The target is ribosome hibernation promoting factor from Opitutaceae.

Target sequence: MTQSKNPTDPATKLIIRGVHVELTDALRQAVEHKAERLLRHNDYIVRIRIDLEVDKTKDINHKFIAKGHIEIGGPDLIASVSSEDCYKSIDLLVDKLDRLLERRHGLRKDKRNHPHATDLDTALPKT

Starting minibinder sequence: SRRRRERFLRYFYEFLRDFYENLQELYEDDEENGEGGDGFTYEEIEYIFEIYFQNFLEAIEAD

Structure prediction before any mutation:
Amino acid sequence: MTQSKNPTDPATKLIIRGVHVELTDALRQAVEHKAERLLRHNDYIVRIRIDLEVDKTKDINHKFIAKGHIEIGGPDLIASVSSEDCYKSIDLLVDKLDRLLERRHGLRKDKRNHPHATDLDTALPKT
Amino acid sequence: SRRRRERFLRYFYEFLRDFYENLQELYEDDEENGEGGDGFTYEEIEYIFEIYFQNFLEAIEAD
């Protein structure tokens, strides 16, 4: 009768909460669509929590807050952004989380160490 | 008790390392992004600290 499986199973990993923000279907779908990219690129993600907030005590450029908390096999990854528009904050947050996820694994693979920095004398190519 | 102290110190060190690493990643992203945004507002740092600190508390309570 009813289907219980979503395309990437995002309902089991994605939690969306609104604080002083009406979580309309359009807003929820925007978050789900953007967060699906994170899940598709990073199958080691256990859970993503996204909080959307409005803080009327802040100026217009910081009024709409989007907070992200990603649970992965290693340390959690947490970020927050704010802007003058809730949809803009969602975009900025997801882009930021995507960069942070890539950096965390890229740094562990590429920049673990310089391979033996024994070139003190050869640091200068012609002198 | 010695074993408990060793686990407490390990969890505490991991909490500090993980928290600092997350902050450093945010700082580097903000520098590379060049937006001049407020990625390290006091409130955002508190949010991140709260999450990592709760993770630490849960870890020591599980033992």

All structures and mutation effects described here were inferred from computational predictions, and none was measured.

The first candidate changed Tyr47 to Gly and Ile51 to His in the binder's second helix. Both original residues lay against target Ile78, with Tyr47 also reaching target Lys67 and Ile51 target His69. The pair was predicted to be severely damaging. No reliable binding arrangement emerged, probably because the mutations stripped hydrophobic cover from the target's strands. The starting design remained the template, the best design so far.

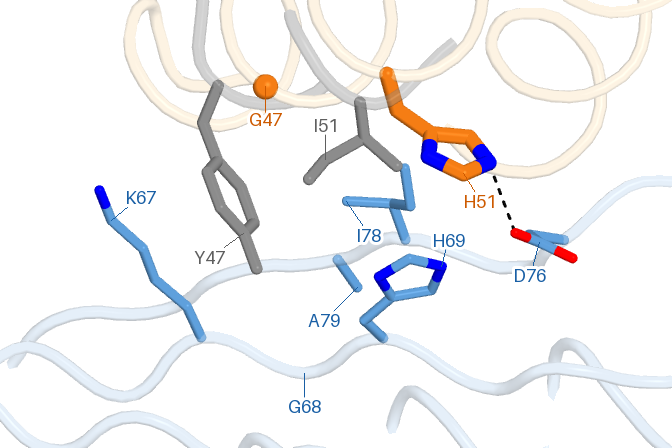
Tyr47 to Gly and Ile51 to His near target Lys67, His69 and Ile78, with old side chains gray, new ones orange and target residues blue. Dashes in these pictures mark polar contacts in a single prediction; only those that persist from model to model count as bonds in the text.

Arg2 to Pro altered a first-helix position with no stable contact, while Glu43 to Leu replaced a second-helix salt bridge partner of target Lys58. These mutations were predicted to be tolerated, but were not kept. Neither new residue engaged the target, suggesting that this bridge was dispensable.

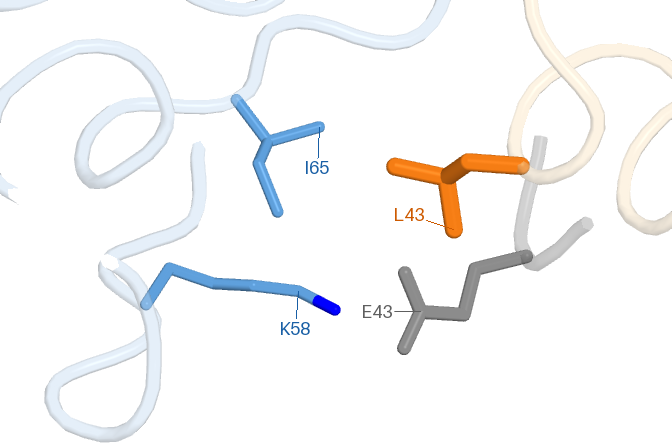
Glu43 to Leu beside target Lys58 and Ile65.

Gly36 to Glu, at a loop position free of the target, came with Ile51 to Val, which shortened the side chain resting on target His69 and Ile78. The result was computed to be favorable and became the template. The binder shifted, Val51 kept both contacts, and Glu36 grazed target Leu92. A smaller hydrophobic group may have settled better on the strands, though either mutation could account for the gain.

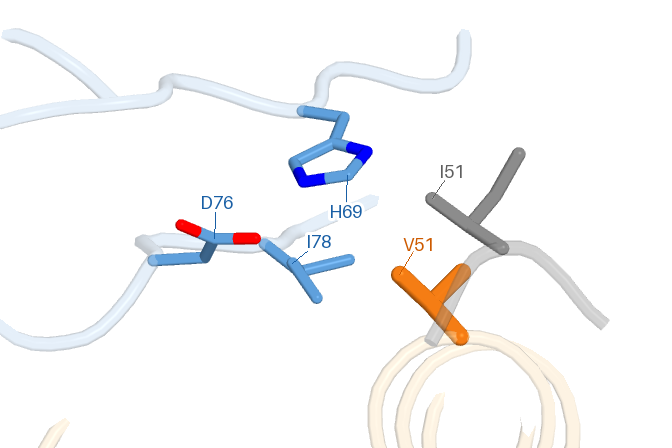
Ile51 to Val with target His69, Asp76 and Ile78.

In the first helix, Glu28 to Leu removed a salt bridge to target Arg103, and Glu31 to Leu replaced a residue without a partner. This candidate was predicted to be advantageous, and both mutations were carried forward. Leu28 met target Pro115, while Leu31 stayed unengaged. Binder Tyr27 gained target Leu120, and binder Leu26 moved from target Leu100 to Ala79. Added nonpolar contact with the target's C-terminal region was a plausible cause.

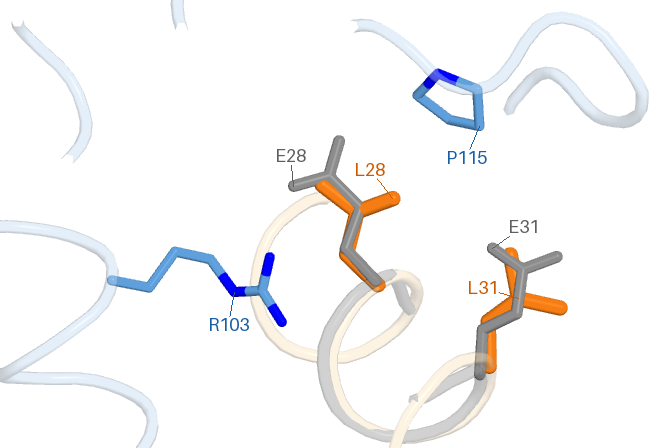
Glu28 to Leu and Glu31 to Leu near target Arg103 and Pro115, with the old binder overlaid on the new pose.

The next candidate carried Phe40 to Asn and Thr41 to Leu in the loop. Phe40 had lain along target Ala123, Leu124 and Pro125 and shared a backbone hydrogen bond with target Lys126, while Thr41 brushed the same tail. The change was predicted to be harmful. Asn40 instead contacted target His62 and hydrogen-bonded to target Ser82, and Leu41 found no partner. Binder Tyr20 and Tyr27 left target Leu120, so a looser hold on the C-terminal region may have been responsible.

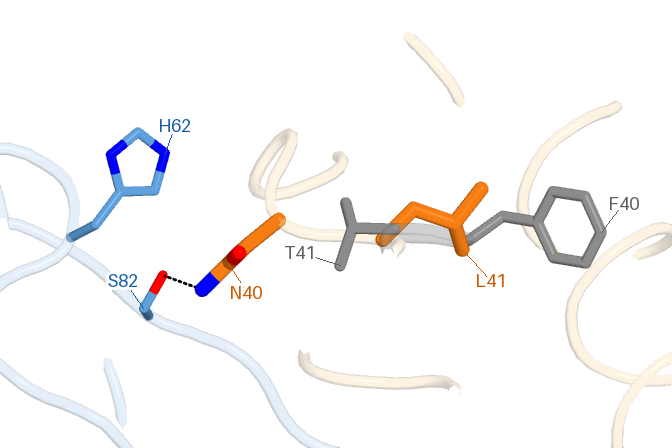
Phe40 to Asn and Thr41 to Leu near target His62 and Ser82, with the old binder overlaid on the new pose.

Glu32 to Leu took away a first-helix salt bridge to target Arg103, and Thr41 to Ser trimmed a residue that skimmed target Pro125 and Lys126. Together they were computed to be strongly unfavorable. Neither replacement held a contact, and binder Tyr20 and Tyr27 lost target Leu120. The missing charge pair seemed the likelier cause, although it was not isolated.

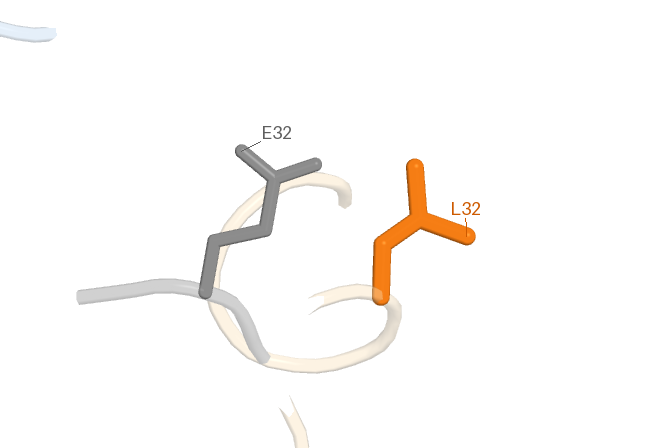
Glu32 to Leu, with the old binder overlaid on the new pose.

Glu25 to Met and Tyr27 to Thr changed two first-helix residues, one salt-bridged to target Arg104 and the other nestled against target Thr118, Leu120 and Ala123. The predicted effect was highly damaging. In a shifted pose, Met25 touched target Leu77, Leu100, Arg103 and Arg104, but Thr27 made no lasting contact. Methionine's packing apparently could not make up for losing both the charge and the aromatic ring.

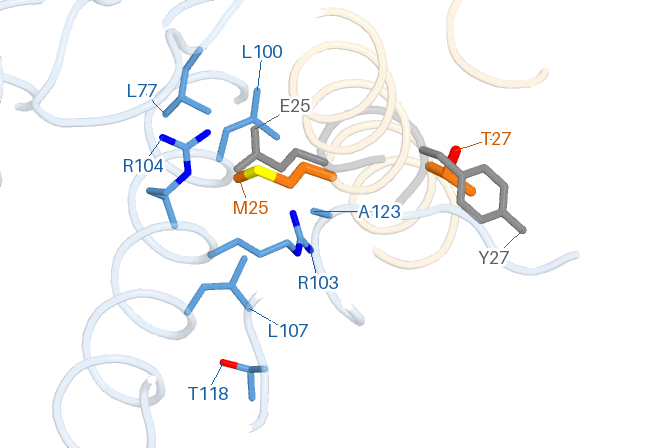
Glu25 to Met and Tyr27 to Thr among target Leu77, Leu100, Arg103, Arg104, Thr118 and Ala123.

Another first-helix candidate combined Asp18 to Tyr, beside target Pro75, with Glu32 to Ala, at the bridge to target Arg103. It was predicted to be very harmful. Tyr18 still touched the proline, Ala32 had no partner, and contacts with target Leu120 and Leu124 fell away. A second large setback without Glu32 strengthened the case for an acid there.

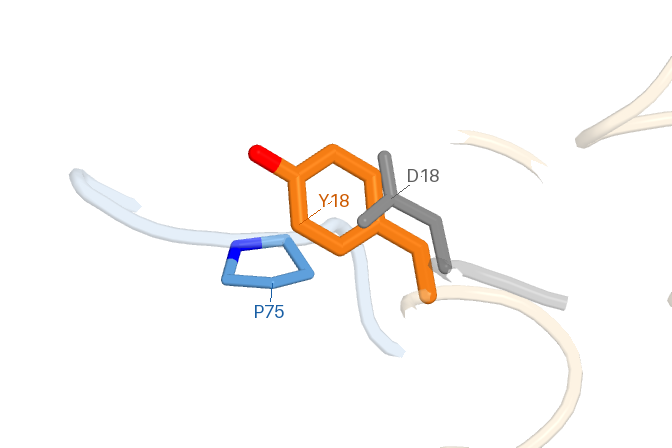
Asp18 to Tyr beside target Pro75.

Gln24 to His and Tyr27 to Phe altered two first-helix residues that shared target Leu120, with Tyr27 also touching target Thr118 and Ala123. The pair was computed to be unfavorable. Neither new ring held the target, and binder Asp30 lost a salt bridge to target Lys126. The glutamine amide or tyrosine hydroxyl may have helped position this region.

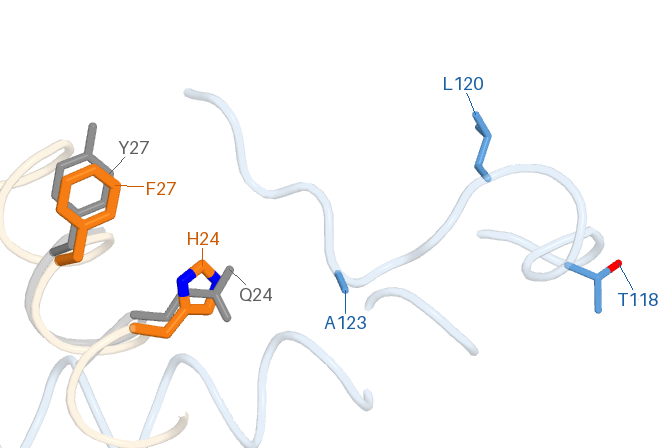
Gln24 to His and Tyr27 to Phe with target Thr118, Leu120 and Ala123.

Glu25 to Arg and Asp29 to Arg reversed two first-helix charges that had paired with target Arg104 and Arg99, respectively. This was predicted to be severely damaging. The binder could no longer be placed reliably, consistent with repulsion from the target's arginine-rich helix.

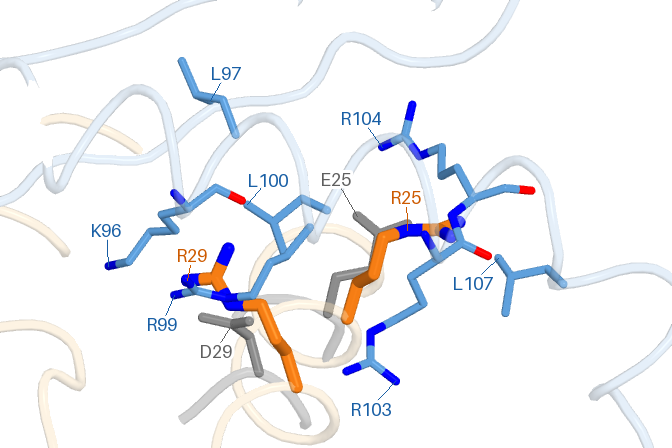
Glu25 to Arg and Asp29 to Arg, overlaid on the template's pose near target Arg99, Leu100, Arg103 and Arg104.

Leu28 to Gln put a polar group at the contact with target Pro115, and Glu35 to Leu changed a loop residue that lightly touched target Lys126. The computed outcome was markedly unfavorable. The binder moved, Gln28 lay against target Arg103, and binder Asp30 bridged to target Lys96. Packing on target Leu120 and Ala123 was lost, which probably outweighed those additions.

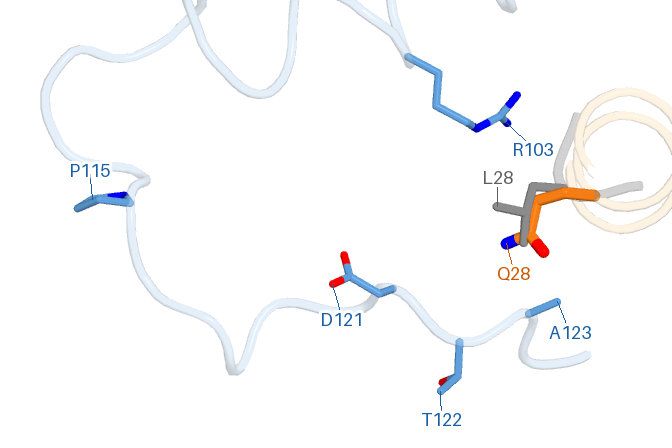
Leu28 to Gln with target Arg103, Pro115 and Ala123.

Leu23 to Ala shortened a first-helix residue with no regular target contact. It came with Tyr52 to Trp in the second helix, where tyrosine had touched target Ile78 and hydrogen-bonded to the backbone of target Asp76. The combination was predicted to be helpful and became the template. Trp52 spread across target Pro75, Asp76 and Ile78, binder Leu26 regained target Leu100, and binder Tyr47 reached target Ser80. The broader ring may have repaid the lost hydrogen bond, though Ala23 could also have contributed.

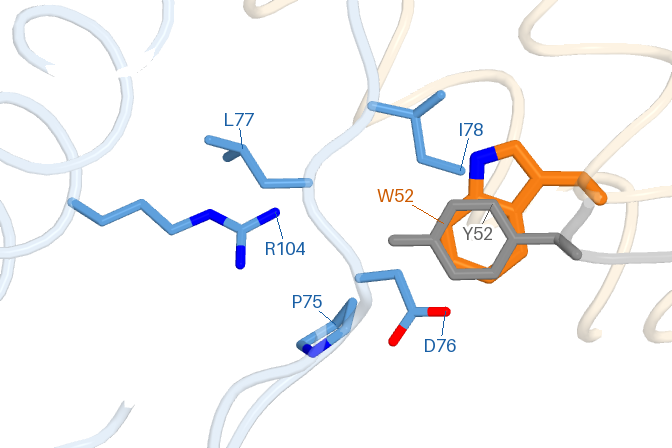
Tyr52 to Trp beside target Pro75, Asp76 and Ile78.

Glu6 to Arg in the first helix and Gly37 to Thr in the loop involved no established target contacts. They were predicted to be very harmful. Both positions stayed unengaged as the pose shifted, and the contacts offered little explanation. The loop may have needed glycine's flexibility.

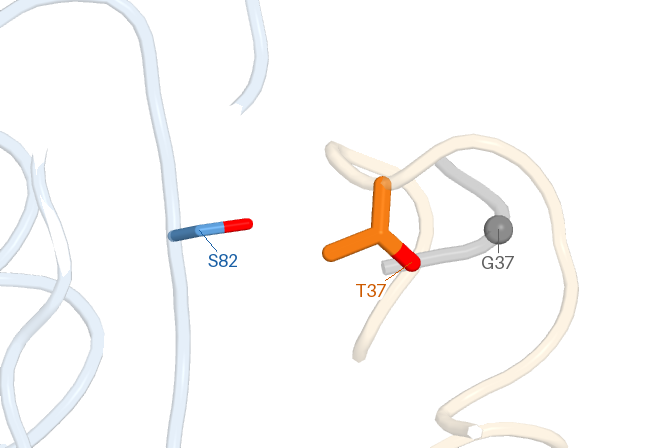
Gly37 to Thr near target Ser82.

Leu26 to Asn replaced a first-helix side chain seated on target Ala79 and Leu100, while Asp29 to His replaced the acid paired with target Arg99. This candidate was computed to be strongly unfavorable. No dependable complex was predicted, plausibly because a hydrophobic anchor and a neighboring salt bridge disappeared together.

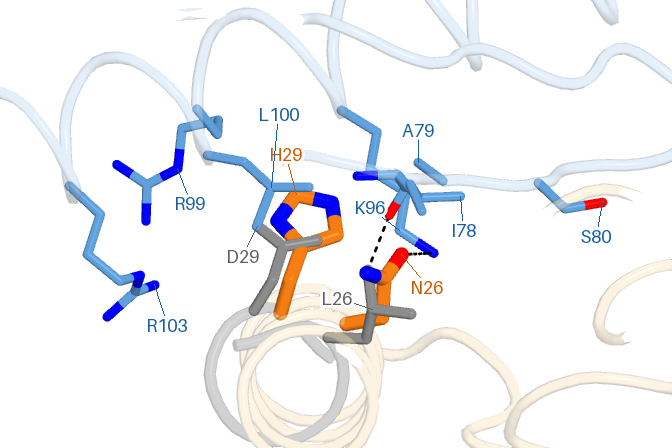
Leu26 to Asn and Asp29 to His with target Ala79, Arg99 and Leu100.

Phe40 to Asn and Glu43 to Leu were then tried together. In this template Phe40 had no persistent target contact, and Glu43 still bridged to target Lys58. The pairing was predicted to be damaging. The binder shifted, with Leu43 against that lysine and Asn40 grazing target His62 and Ser82. Since Leu43 had been tolerated earlier and Asn40 had already accompanied a setback, Asn40 was the likelier cause, perhaps through altered loop shape.

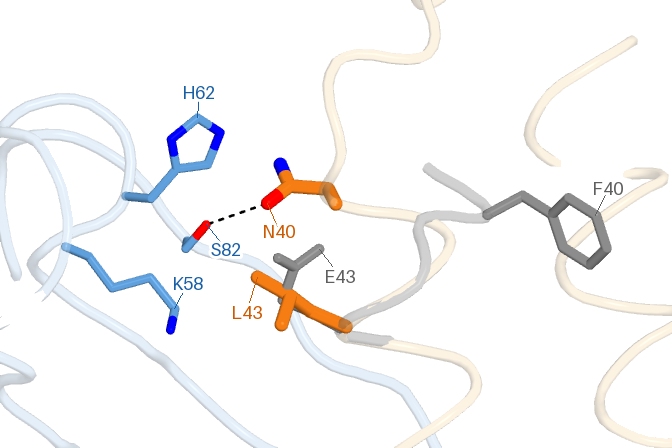
Phe40 to Asn and Glu43 to Leu near target Lys58, His62 and Ser82, with the old binder overlaid on the new pose.

In the first helix, Arg3 to Glu changed an unengaged residue, and Asn22 to Thr changed one that hydrogen-bonded to the backbone of target Ile78. The mutations were predicted to be harmful. Glu3 remained free, and Thr22 only brushed that isoleucine in a shifted pose. Threonine probably lacked the reach to reproduce the amide's bond.

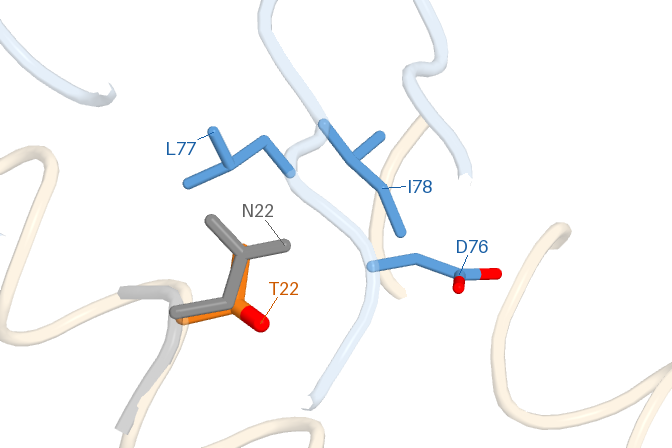
Asn22 to Thr beside target Asp76, Leu77 and Ile78.

Gln24 to Asn shortened a residue resting on target Leu120, and Leu28 to Tyr enlarged one that by then only skimmed target Arg103 and Ala117. The result was computed to be unfavorable. Asn24 lost its contact, Tyr28 grazed target Arg103, and binder Leu26 left target Leu100 as the pose moved. Either reduced reach or added bulk could have been responsible.

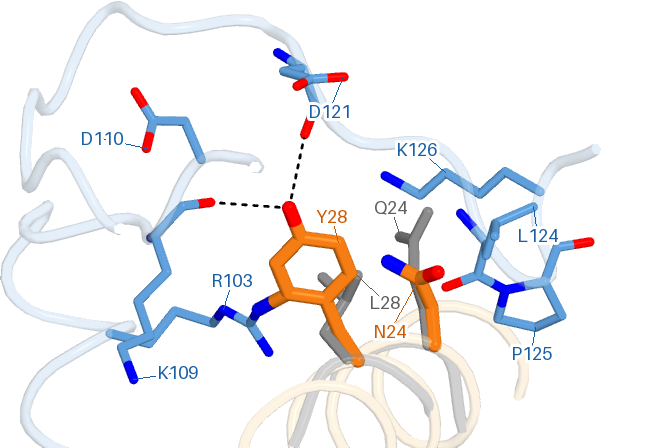
Gln24 to Asn and Leu28 to Tyr with target Arg103, Asp121 and Leu124, the old binder overlaid on the new pose.

The best design carried Leu23 to Ala, Glu28 to Leu, Glu31 to Leu, Gly36 to Glu, Ile51 to Val and Tyr52 to Trp. Together these were predicted to be highly advantageous over the start, and the interface was modelled with confidence.

Final sequence: SRRRRERFLRYFYEFLRDFYENAQELYLDDLENGEEGDGFTYEEIEYIFEVWFQNFLEAIEAD

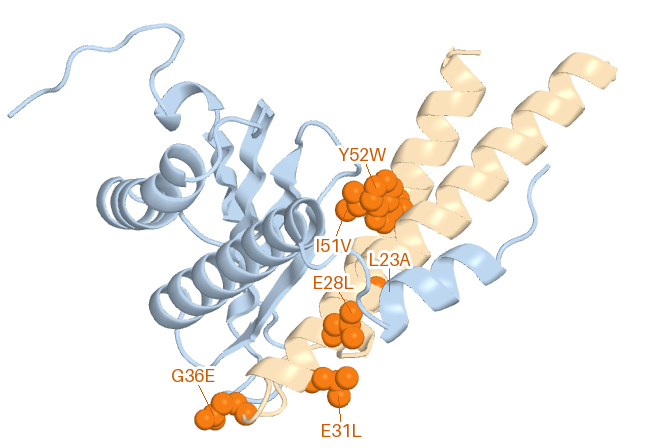
The final complex, with the target pale blue, the binder pale orange and the mutated side chains as orange spheres.

The predictions favored a binder that met the target's basic helix with acids and its strands with hydrophobic groups. Binder Glu25, Asp29 and Glu32 paired with target Arg104, Arg99 and Arg103, respectively, beside binder Leu26 on target Ala79 and Leu100. Binder Tyr47, Ile48, Val51 and Trp52 covered target Ile78, with aromatic rings apparently suiting positions 47 and 52 and a branched aliphatic group position 51. The amide of binder Asn22 bonded to the same residue's backbone, while binder Tyr20 and Gln24 held target Leu120.

Because mutations came in pairs, these individual preferences remained inferences. The predictions argued against neutralizing or reversing the three acids, placing polar residues at binder positions 26, 28 or 51, and shortening Asn22 or Gln24. They also favored keeping binder Tyr27, Gly37 and Phe40 despite their lack of firm contacts in the final complex, whereas the salt bridge from binder Glu43 appeared optional.